User: The target is a SirA-like protein from Gammaproteobacteria.

Target sequence: MIIAKTIDAKGLSCPLPLLKAKQGLHQIDAGECVEVLATDAGSVRDFHAFVALTAHVMVEFLEHQDHYRYVIQKA

Starting antibody Fv, numbered sequentially along each chain: VH: EVQLVESGGGLIQPGGSLRLSCAASGFRFSIYPMSWVRQAPGKGLEWVSVIDIFGNTYYADSVKGRFTISRDNSKNTLYLQMSSLRAEDTAVYYCARNNFIRLQYWGQGTMVTVSS VL: DIQMTQSPFTLSASVGDRVTITCRASQSIGRRLNWYQQKPGKAPKLLIYAVNNLQSGVPSRFSGSESGTDFTLTISSLQPEDFATYYCQQQLLGSITFGQGTKVEIK

Structure prediction before any mutation:
């Protein structure tokens, strides 16, 4: 797993974590990953909806004590 | 610690109905999709149903129209309402927590036997 | 409808052997392929997700790979605790499909 871009979206409200993730995915090559850190619980729903509509794969989803971690692999 | 405990299995006659429950603990229930997977004695795994975090439900063709998956996020409980049961529905029924594309945690299963 | 064809159905091996199990999807599924281990009387256990990512606590002797719609689980040096049944699983287009399983038995 190659994380080509890490996006710190902690403290940002929806839909900003997802929008930044989309921008990051545009900037990387297929097979590479974007890591996103977020605190808004609404980001979980945004990322579920997003991944369901795309060929990208959520390689990691972790609920930490004070944030969520997403790692999305570009198709 | 993530725990999933199934209950409600038993012996039922063909055409009967049965409701399975899965009690979840140790995690935030509402942010994970939840699945039912079954395994007939001596056979492989068969996915039965999933309910996502939005409440959308999906079913295997073999159970469509007969089974209903539901969840109660306030009680951390997943349900499977089974009706019009057939002998081929005889299986151990597992509750599983989805992490997007994977079934990361599984319960120990509850046995459903459909027999005259 | 995505069919997952797993082979072999049964495999006899000795401790220390390299074991390879394959799973073929009937159409492209991308990297949406997971592997599970099940021992008799126990619930399945996730081993590998998204082709080649090891679940926490899974020994490094387990690995996964892909070539097109063919997916492979490899055990580099079989251990006594690895005698079990292995399943591949896909999730695409709102459905979940398992392979038929591969039982790994002691030779």
């Amino acid at each position: 797993m190659i994380i080509a871009k890490t996006i710190d979206a902690k403290g940002l409200s929806c839909p900003l974590p997802l929008l930044k993730a989309k921008q990051g995915l545009h900037q990387i090559d297929a097979g590479e990953c974007v890591e996103v850190l977020a605190t808004d619980a609404g980001s979980v729903r945004d990322f579920h909806a997003f991944v369901a509509l795309t060929a990208h794969v959520m390689v990691e989803f972790l609920e930490h004590q004070d944030h969520y971690r997403y790692v999305i692999q570009k198709a | 610690e993530v725990q999933l405990v199934e209950s409600g299995g038993g012996l039922i006659q063909p055409g009967g109905s049965l409701r399975l429950s899965c009690a979840a603990s140790g995690f935030r229930f509402s942010i994970y999709p939840m699945s039912w997977v079954r395994q007939a004695p001596g056979k492989g795994l068969e996915w039965v149903s999933v309910i996502d975090i939005f409440g959308n439900t999906y079913y295997a063709d073999s159970v469509k129209g007969r089974f209903t998956i539901s969840r109660d996020n306030s009680k951390n409980t997943l349900y499977l309402q089974m009706s019009s049961l057939r002998a081929e529905d005889t299986a151990v029924y597992y509750c599983a927590r989805n992490n997007f594309i994977r079934l990361q945690y599984w319960g120990q299963g509850t046995m459903v036997t459909v027999s005259s | 409808d995505i069919q997952m064809t797993q082979s072999p159905f049964t495999l006899s091996a000795s401790v220390g052997d390299r074991v390879t199990i394959t799973c073929r999807a009937s159409q492209s599924i991308g990297r949406r392929l997971n592997w599970y281990q099940q021992k008799p009387g126990k619930a399945p256990k996730l081993l590998i997700y998204a082709v080649n990512n090891l679940q926490s606590g899974v020994p490094s002797r387990f690995s996964g790979s892909e070539s097109g719609t063919d997916f492979t689980l490899t055990i580099s040096s079989l251990q006594p605790e690895d005698f079990a049944t292995y399943y591949c699983q896909q999730q695409l287009l709102g459905s979940i499909t398992f392979g038929q399983g591969t039982k790994v038995e002691i030779k």

Expert: The structures and binding effects here are a model's predictions, presumably reasonable but not measured.

User: Heavy Tyr32, in CDR-H1, packs against target Phe61. What does Y32R do?

Expert: Predicted binding is greatly reduced. Arginine still reaches Phe61, but heavy Pro33 leaves target His48, and heavy Ile53 and Asn99 each lose a hydrogen bond. A flexible, charged chain probably supports this patch less well than an aromatic ring.

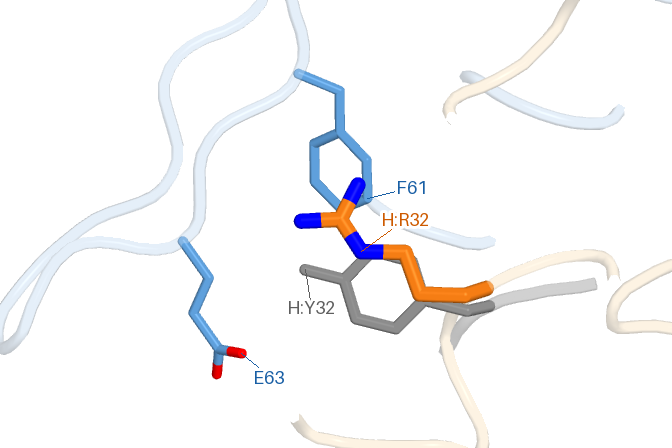
Heavy Y32R beside target Phe61 and Glu63, with the old side chain gray, the new one orange and target residues blue. Throughout, dashed lines are the polar contacts of just the one model drawn; the description keeps to bonds found in a majority of the models.

User: What about heavy R28T/D52N? Arg28 makes a salt bridge with target Glu63 and a hydrogen bond to target Tyr68, while Asp52, in CDR-H2, has no steady contact.

Expert: This mutant ranks higher and becomes the template. Thr28 hydrogen-bonds to Glu63, heavy Ile31 now packs there too, and Asn52 stays off the target. The salt bridge appears dispensable, though either mutation could account for the gain.

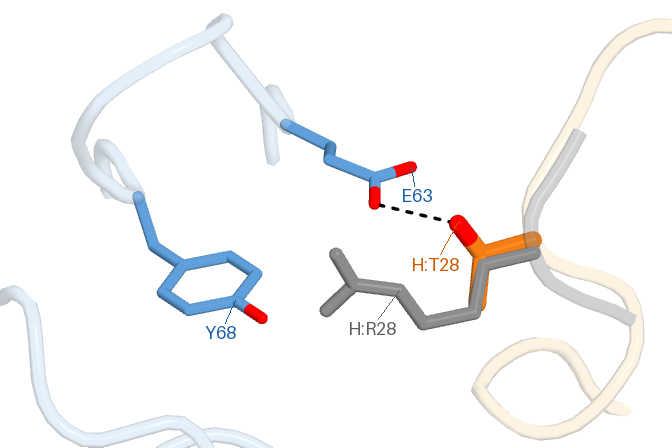
Heavy R28T with target Glu63 and Tyr68.

User: Heavy Asn98, in CDR-H3, has no stable contact with the target. How does N98L fare?

Expert: Predicted binding is improved, so Leu98 joins the template. It makes no steady contact either, and light Arg32 loses its packing on target Ala55. The contacts don't explain the gain, although leucine might help shape the loop.

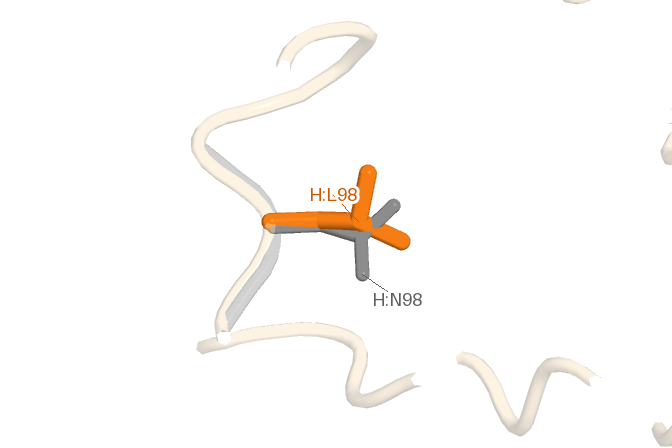
Heavy N98L, with no target residue close enough to draw.

User: And heavy Y32F/P33R? Tyr32 rests on target Phe61, and Pro33 on target His48.

Expert: It underperforms badly in silico. Phe32 keeps the Phe61 contact, but Arg33 only grazes His48, and heavy Phe100 loses target Phe47. Replacing the compact, rigid proline seems the likelier cause, though the missing tyrosine hydroxyl may also matter.

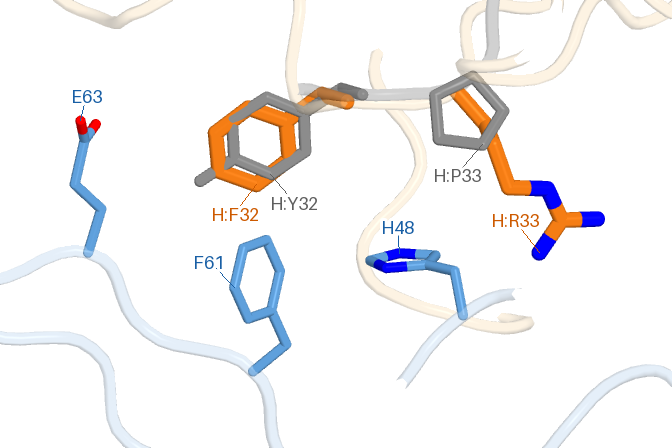
Heavy Y32F/P33R with target His48, Phe61 and Glu63.

User: What happens with heavy F54L/light Y49G? Phe54 covers Arg45, His48 and Ala49 on a target helix. Tyr49, a framework residue, packs against target Val59 and hydrogen-bonds to its backbone.

Expert: Predicted binding is essentially unchanged, and the template stays. Leu54 touches only Arg45, and Gly49 has no steady contact. Heavy Arg102 loses its salt bridge to target Glu60 but bonds to the backbone of target Met58, while heavy Tyr32 bonds to Glu63. These new hydrogen bonds may offset the losses.

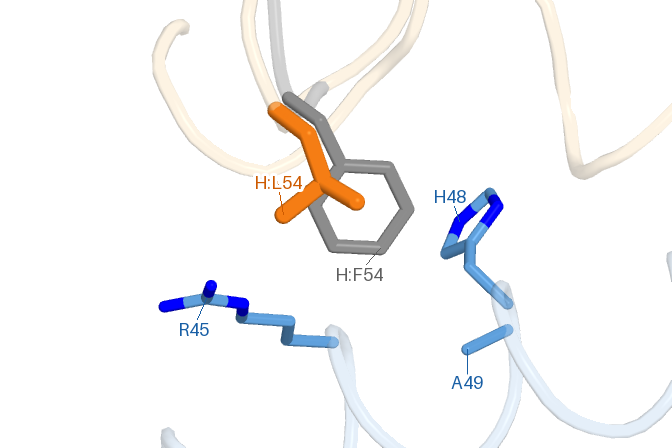
Heavy F54L with target Arg45, His48 and Ala49.

User: How about heavy Q104E/light Q91K? These glutamines lie in CDR-H3 and CDR-L3, neither in steady contact with the target.

Expert: The mutant outperforms the template in silico, and both mutations are carried forward. Neither new residue engages the target. Light Tyr49 gains packing on target Glu60, and light Arg32 regains target Ala55 while losing two backbone hydrogen bonds. The opposite charges might steady the pairing of the chains, but the contacts offer no clear explanation.

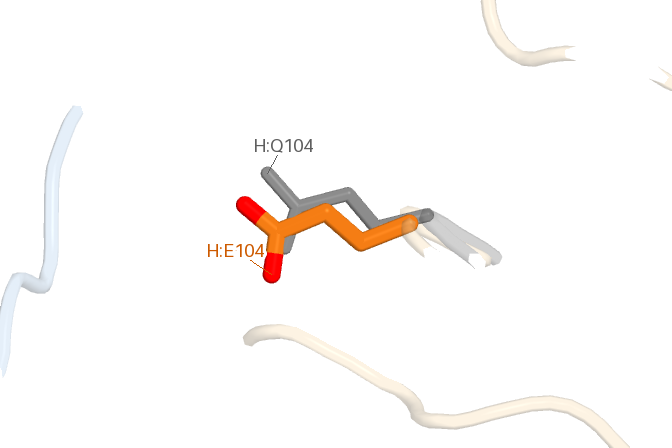
Heavy Q104E, with no target residue near enough to show.

User: Light Arg31, in CDR-L1, packs against target Gln73 and hydrogen-bonds to it. What does R31L change?

Expert: It ranks about level with the template and is not kept. Leucine retains the packing without the hydrogen bond, and light Arg32 recovers a bond to the backbone of target His56. Light position 31 apparently does not need a charge.

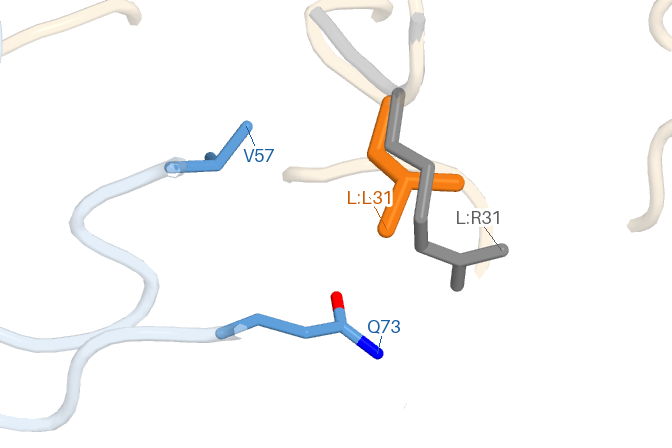
Light R31L with target Val57 and Gln73.

User: What about heavy T28V/N99S? Thr28 hydrogen-bonds to target Glu63. Asn99, in CDR-H3, packs against target Phe61 and bonds to its backbone.

Expert: This one ranks far lower. Val28 touches Glu63 but has no hydroxyl to bond with, and Ser99 hardly reaches Phe61. Serine is probably too short to replace the amide, but two hydrogen bonds vanish together, so their shares are unclear.

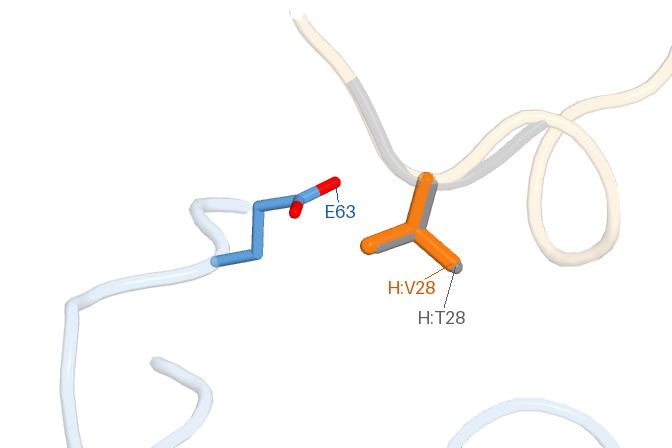
Heavy T28V with target Glu63.

User: And heavy T28I/Y32N, replacing the same threonine at target Glu63 and the ring on target Phe61?

Expert: Predicted binding is sharply reduced. Ile28 packs against Glu63 without a hydrogen bond, heavy Ile31 loses that residue, and Asn32 only brushes Phe61. Asparagine likely covers too little of the aromatic surface, and a greasy residue beside the glutamate may add to the cost.

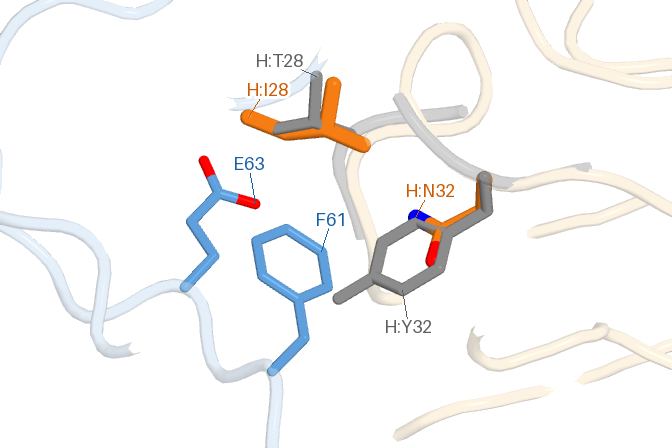
Heavy T28I/Y32N with target Phe61 and Glu63.

User: Heavy Ile53, in CDR-H2, packs against target Val44, Arg45 and His48, and its backbone bonds to Arg45. Heavy Asn99 holds target Phe61. What does I53H/N99I do?

Expert: It falls far below the template in silico. The model cannot place the antibody confidently, so there are no new contacts to read. Histidine may fit poorly against the helix, and an isoleucine side chain cannot hydrogen-bond to the Phe61 backbone. Either could be responsible.

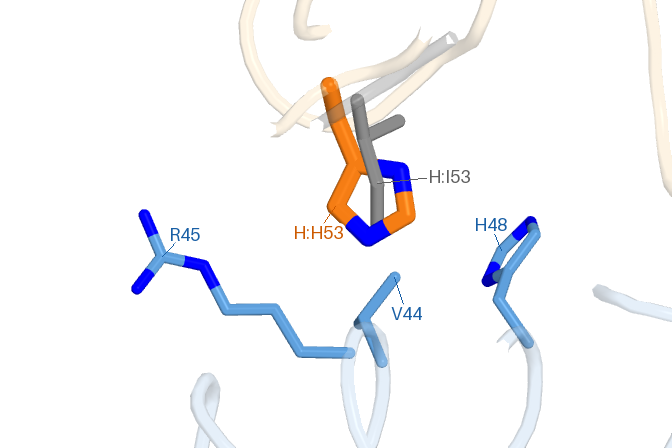
Heavy I53H with target Val44, Arg45 and His48.

User: What about heavy N99I/light N53M? Besides the Asn99 bond to target Phe61, this changes a CDR-L2 asparagine that just skims target Met1 and Val59.

Expert: The mutant ranks much lower, again without a reliable binding geometry. Since light Asn53 makes so little contact, the shared N99I is the stronger suspect, although it is not tested alone.

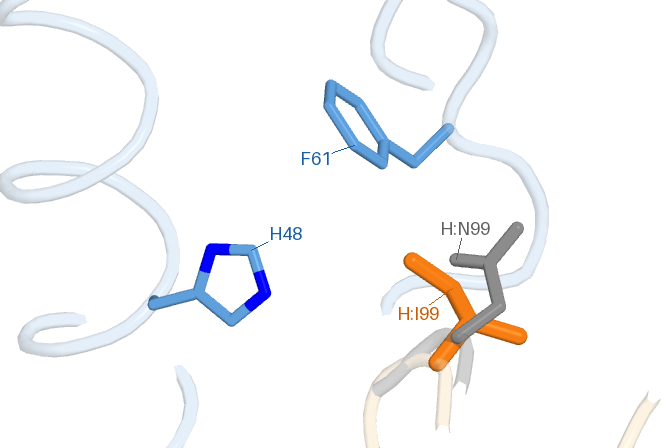
Heavy N99I with target His48 and Phe61.

User: Heavy Arg102, in CDR-H3, bonds to the backbone of target Val59 and forms a salt bridge with target Glu60. How does R102E compare?

Expert: Predicted binding is strongly reduced. Glu102 has no lasting target contact, and light Tyr49 loses its packing on Glu60. Glutamate probably lacks the reach and hydrogen-bond donors this site needs, and it brings a negative charge toward another.

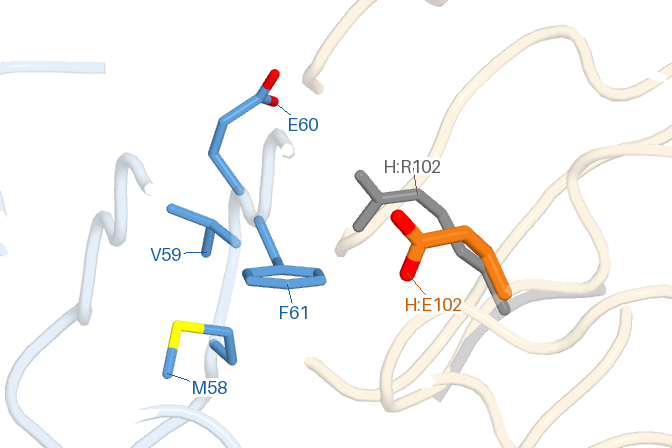
Heavy R102E with target Met58, Val59, Glu60 and Phe61.

User: And heavy T28R/N99D, swapping the residues that hydrogen-bond to target Glu63 and Phe61?

Expert: It underperforms by a wide margin in silico. Arg28 restores the original Glu63 salt bridge and Tyr68 bond, but Asp99 scarcely touches Phe61. Aspartate matches asparagine in size yet cannot donate a side-chain hydrogen bond, a plausible cause. Undoing R28T may contribute too.

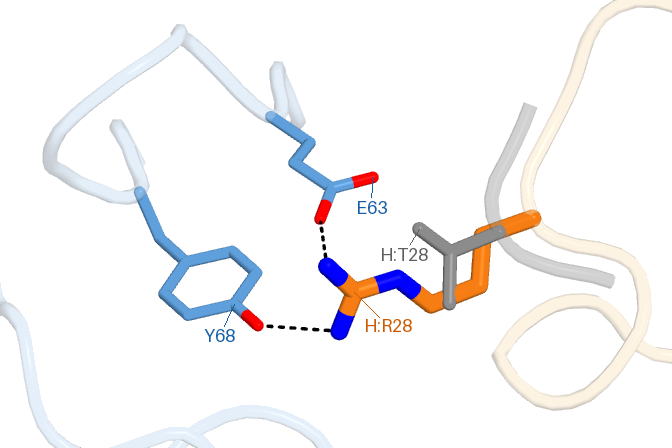
Heavy T28R with target Glu63 and Tyr68.

User: What does heavy I53D do, where isoleucine lies against target Val44, Arg45 and His48?

Expert: It ranks far lower, and no dependable complex is predicted. Although aspartate could in principle pair with Arg45, this spot seems to call for nonpolar packing, which also fits the result with histidine.

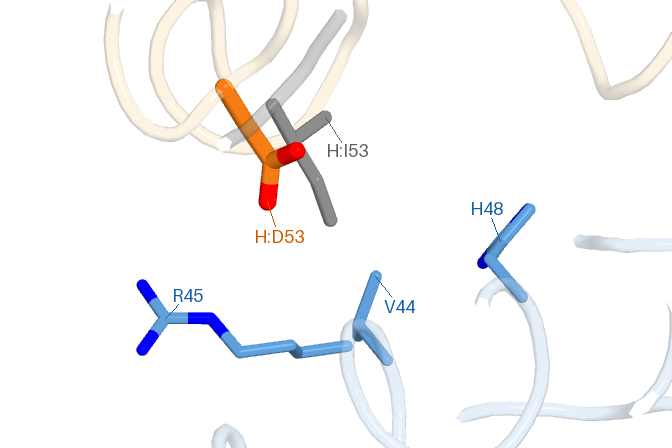
Heavy I53D with target Val44, Arg45 and His48.

User: How about heavy F54I/R102W? Phe54 lies on target Arg45, His48 and Ala49, and Arg102 binds target Val59 and Glu60.

Expert: Predicted binding is greatly reduced, and the antibody's placement is uncertain. Tryptophan is bulky and lacks arginine's charge and multiple donors. Given the earlier tolerance of Leu54, R102W is the likelier cause, but isoleucine's branching could also fit poorly.

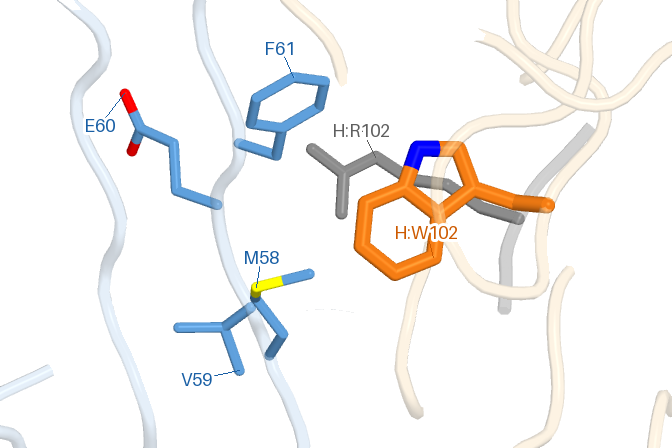
Heavy R102W with target Met58, Val59, Glu60 and Phe61.

User: Which design is best overall?

Expert: The template carrying heavy R28T/D52N/N98L/Q104E and light Q91K ranks far higher than the start, with a confidently predicted interface. Of those five positions, only heavy 28 steadily touches the target.

Final sequence: VH: EVQLVESGGGLIQPGGSLRLSCAASGFTFSIYPMSWVRQAPGKGLEWVSVINIFGNTYYADSVKGRFTISRDNSKNTLYLQMSSLRAEDTAVYYCARLNFIRLEYWGQGTMVTVSS VL: DIQMTQSPFTLSASVGDRVTITCRASQSIGRRLNWYQQKPGKAPKLLIYAVNNLQSGVPSRFSGSESGTDFTLTISSLQPEDFATYYCQQKLLGSITFGQGTKVEIK

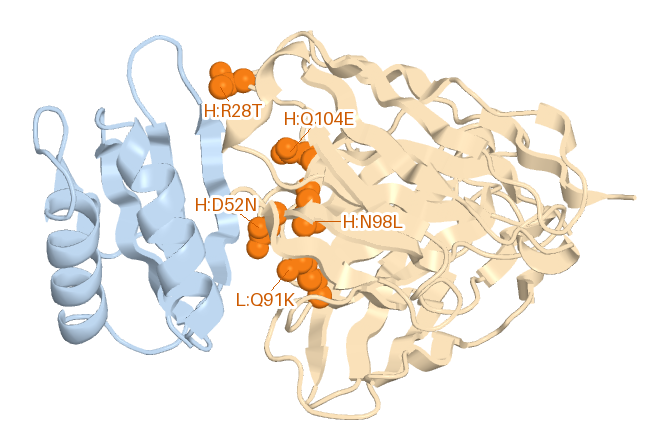
The final complex, with the target pale blue, the antibody pale orange and side chains that differ from the start as orange spheres.

User: What does this target want from a binder?

Expert: The predictions favor nonpolar packing on its helix and hydrogen bonds along its neighboring strand. On the helix, heavy Ile53 covers target Val44, Arg45 and His48, with compact heavy Pro33 also on His48. Heavy Ile31 and Phe100, never mutated here, span helix and strand. Along the strand, the favored partners are an aromatic ring at heavy 32 and an amide at heavy 99 for target Phe61, arginine at heavy 102 for target Val59 and Glu60, and probably a small hydrogen-bond donor at heavy 28 for target Glu63.

Light 31 looks more permissive, as do heavy 54 and light 49 in the one pairing tried, and gains can come from loop residues that stay off the target. The predictions argue most directly against arginine at heavy 32 and acidic residues at heavy 53 or 102. They also disfavor replacing heavy Pro33 or Asn99, though that evidence comes only from paired mutations.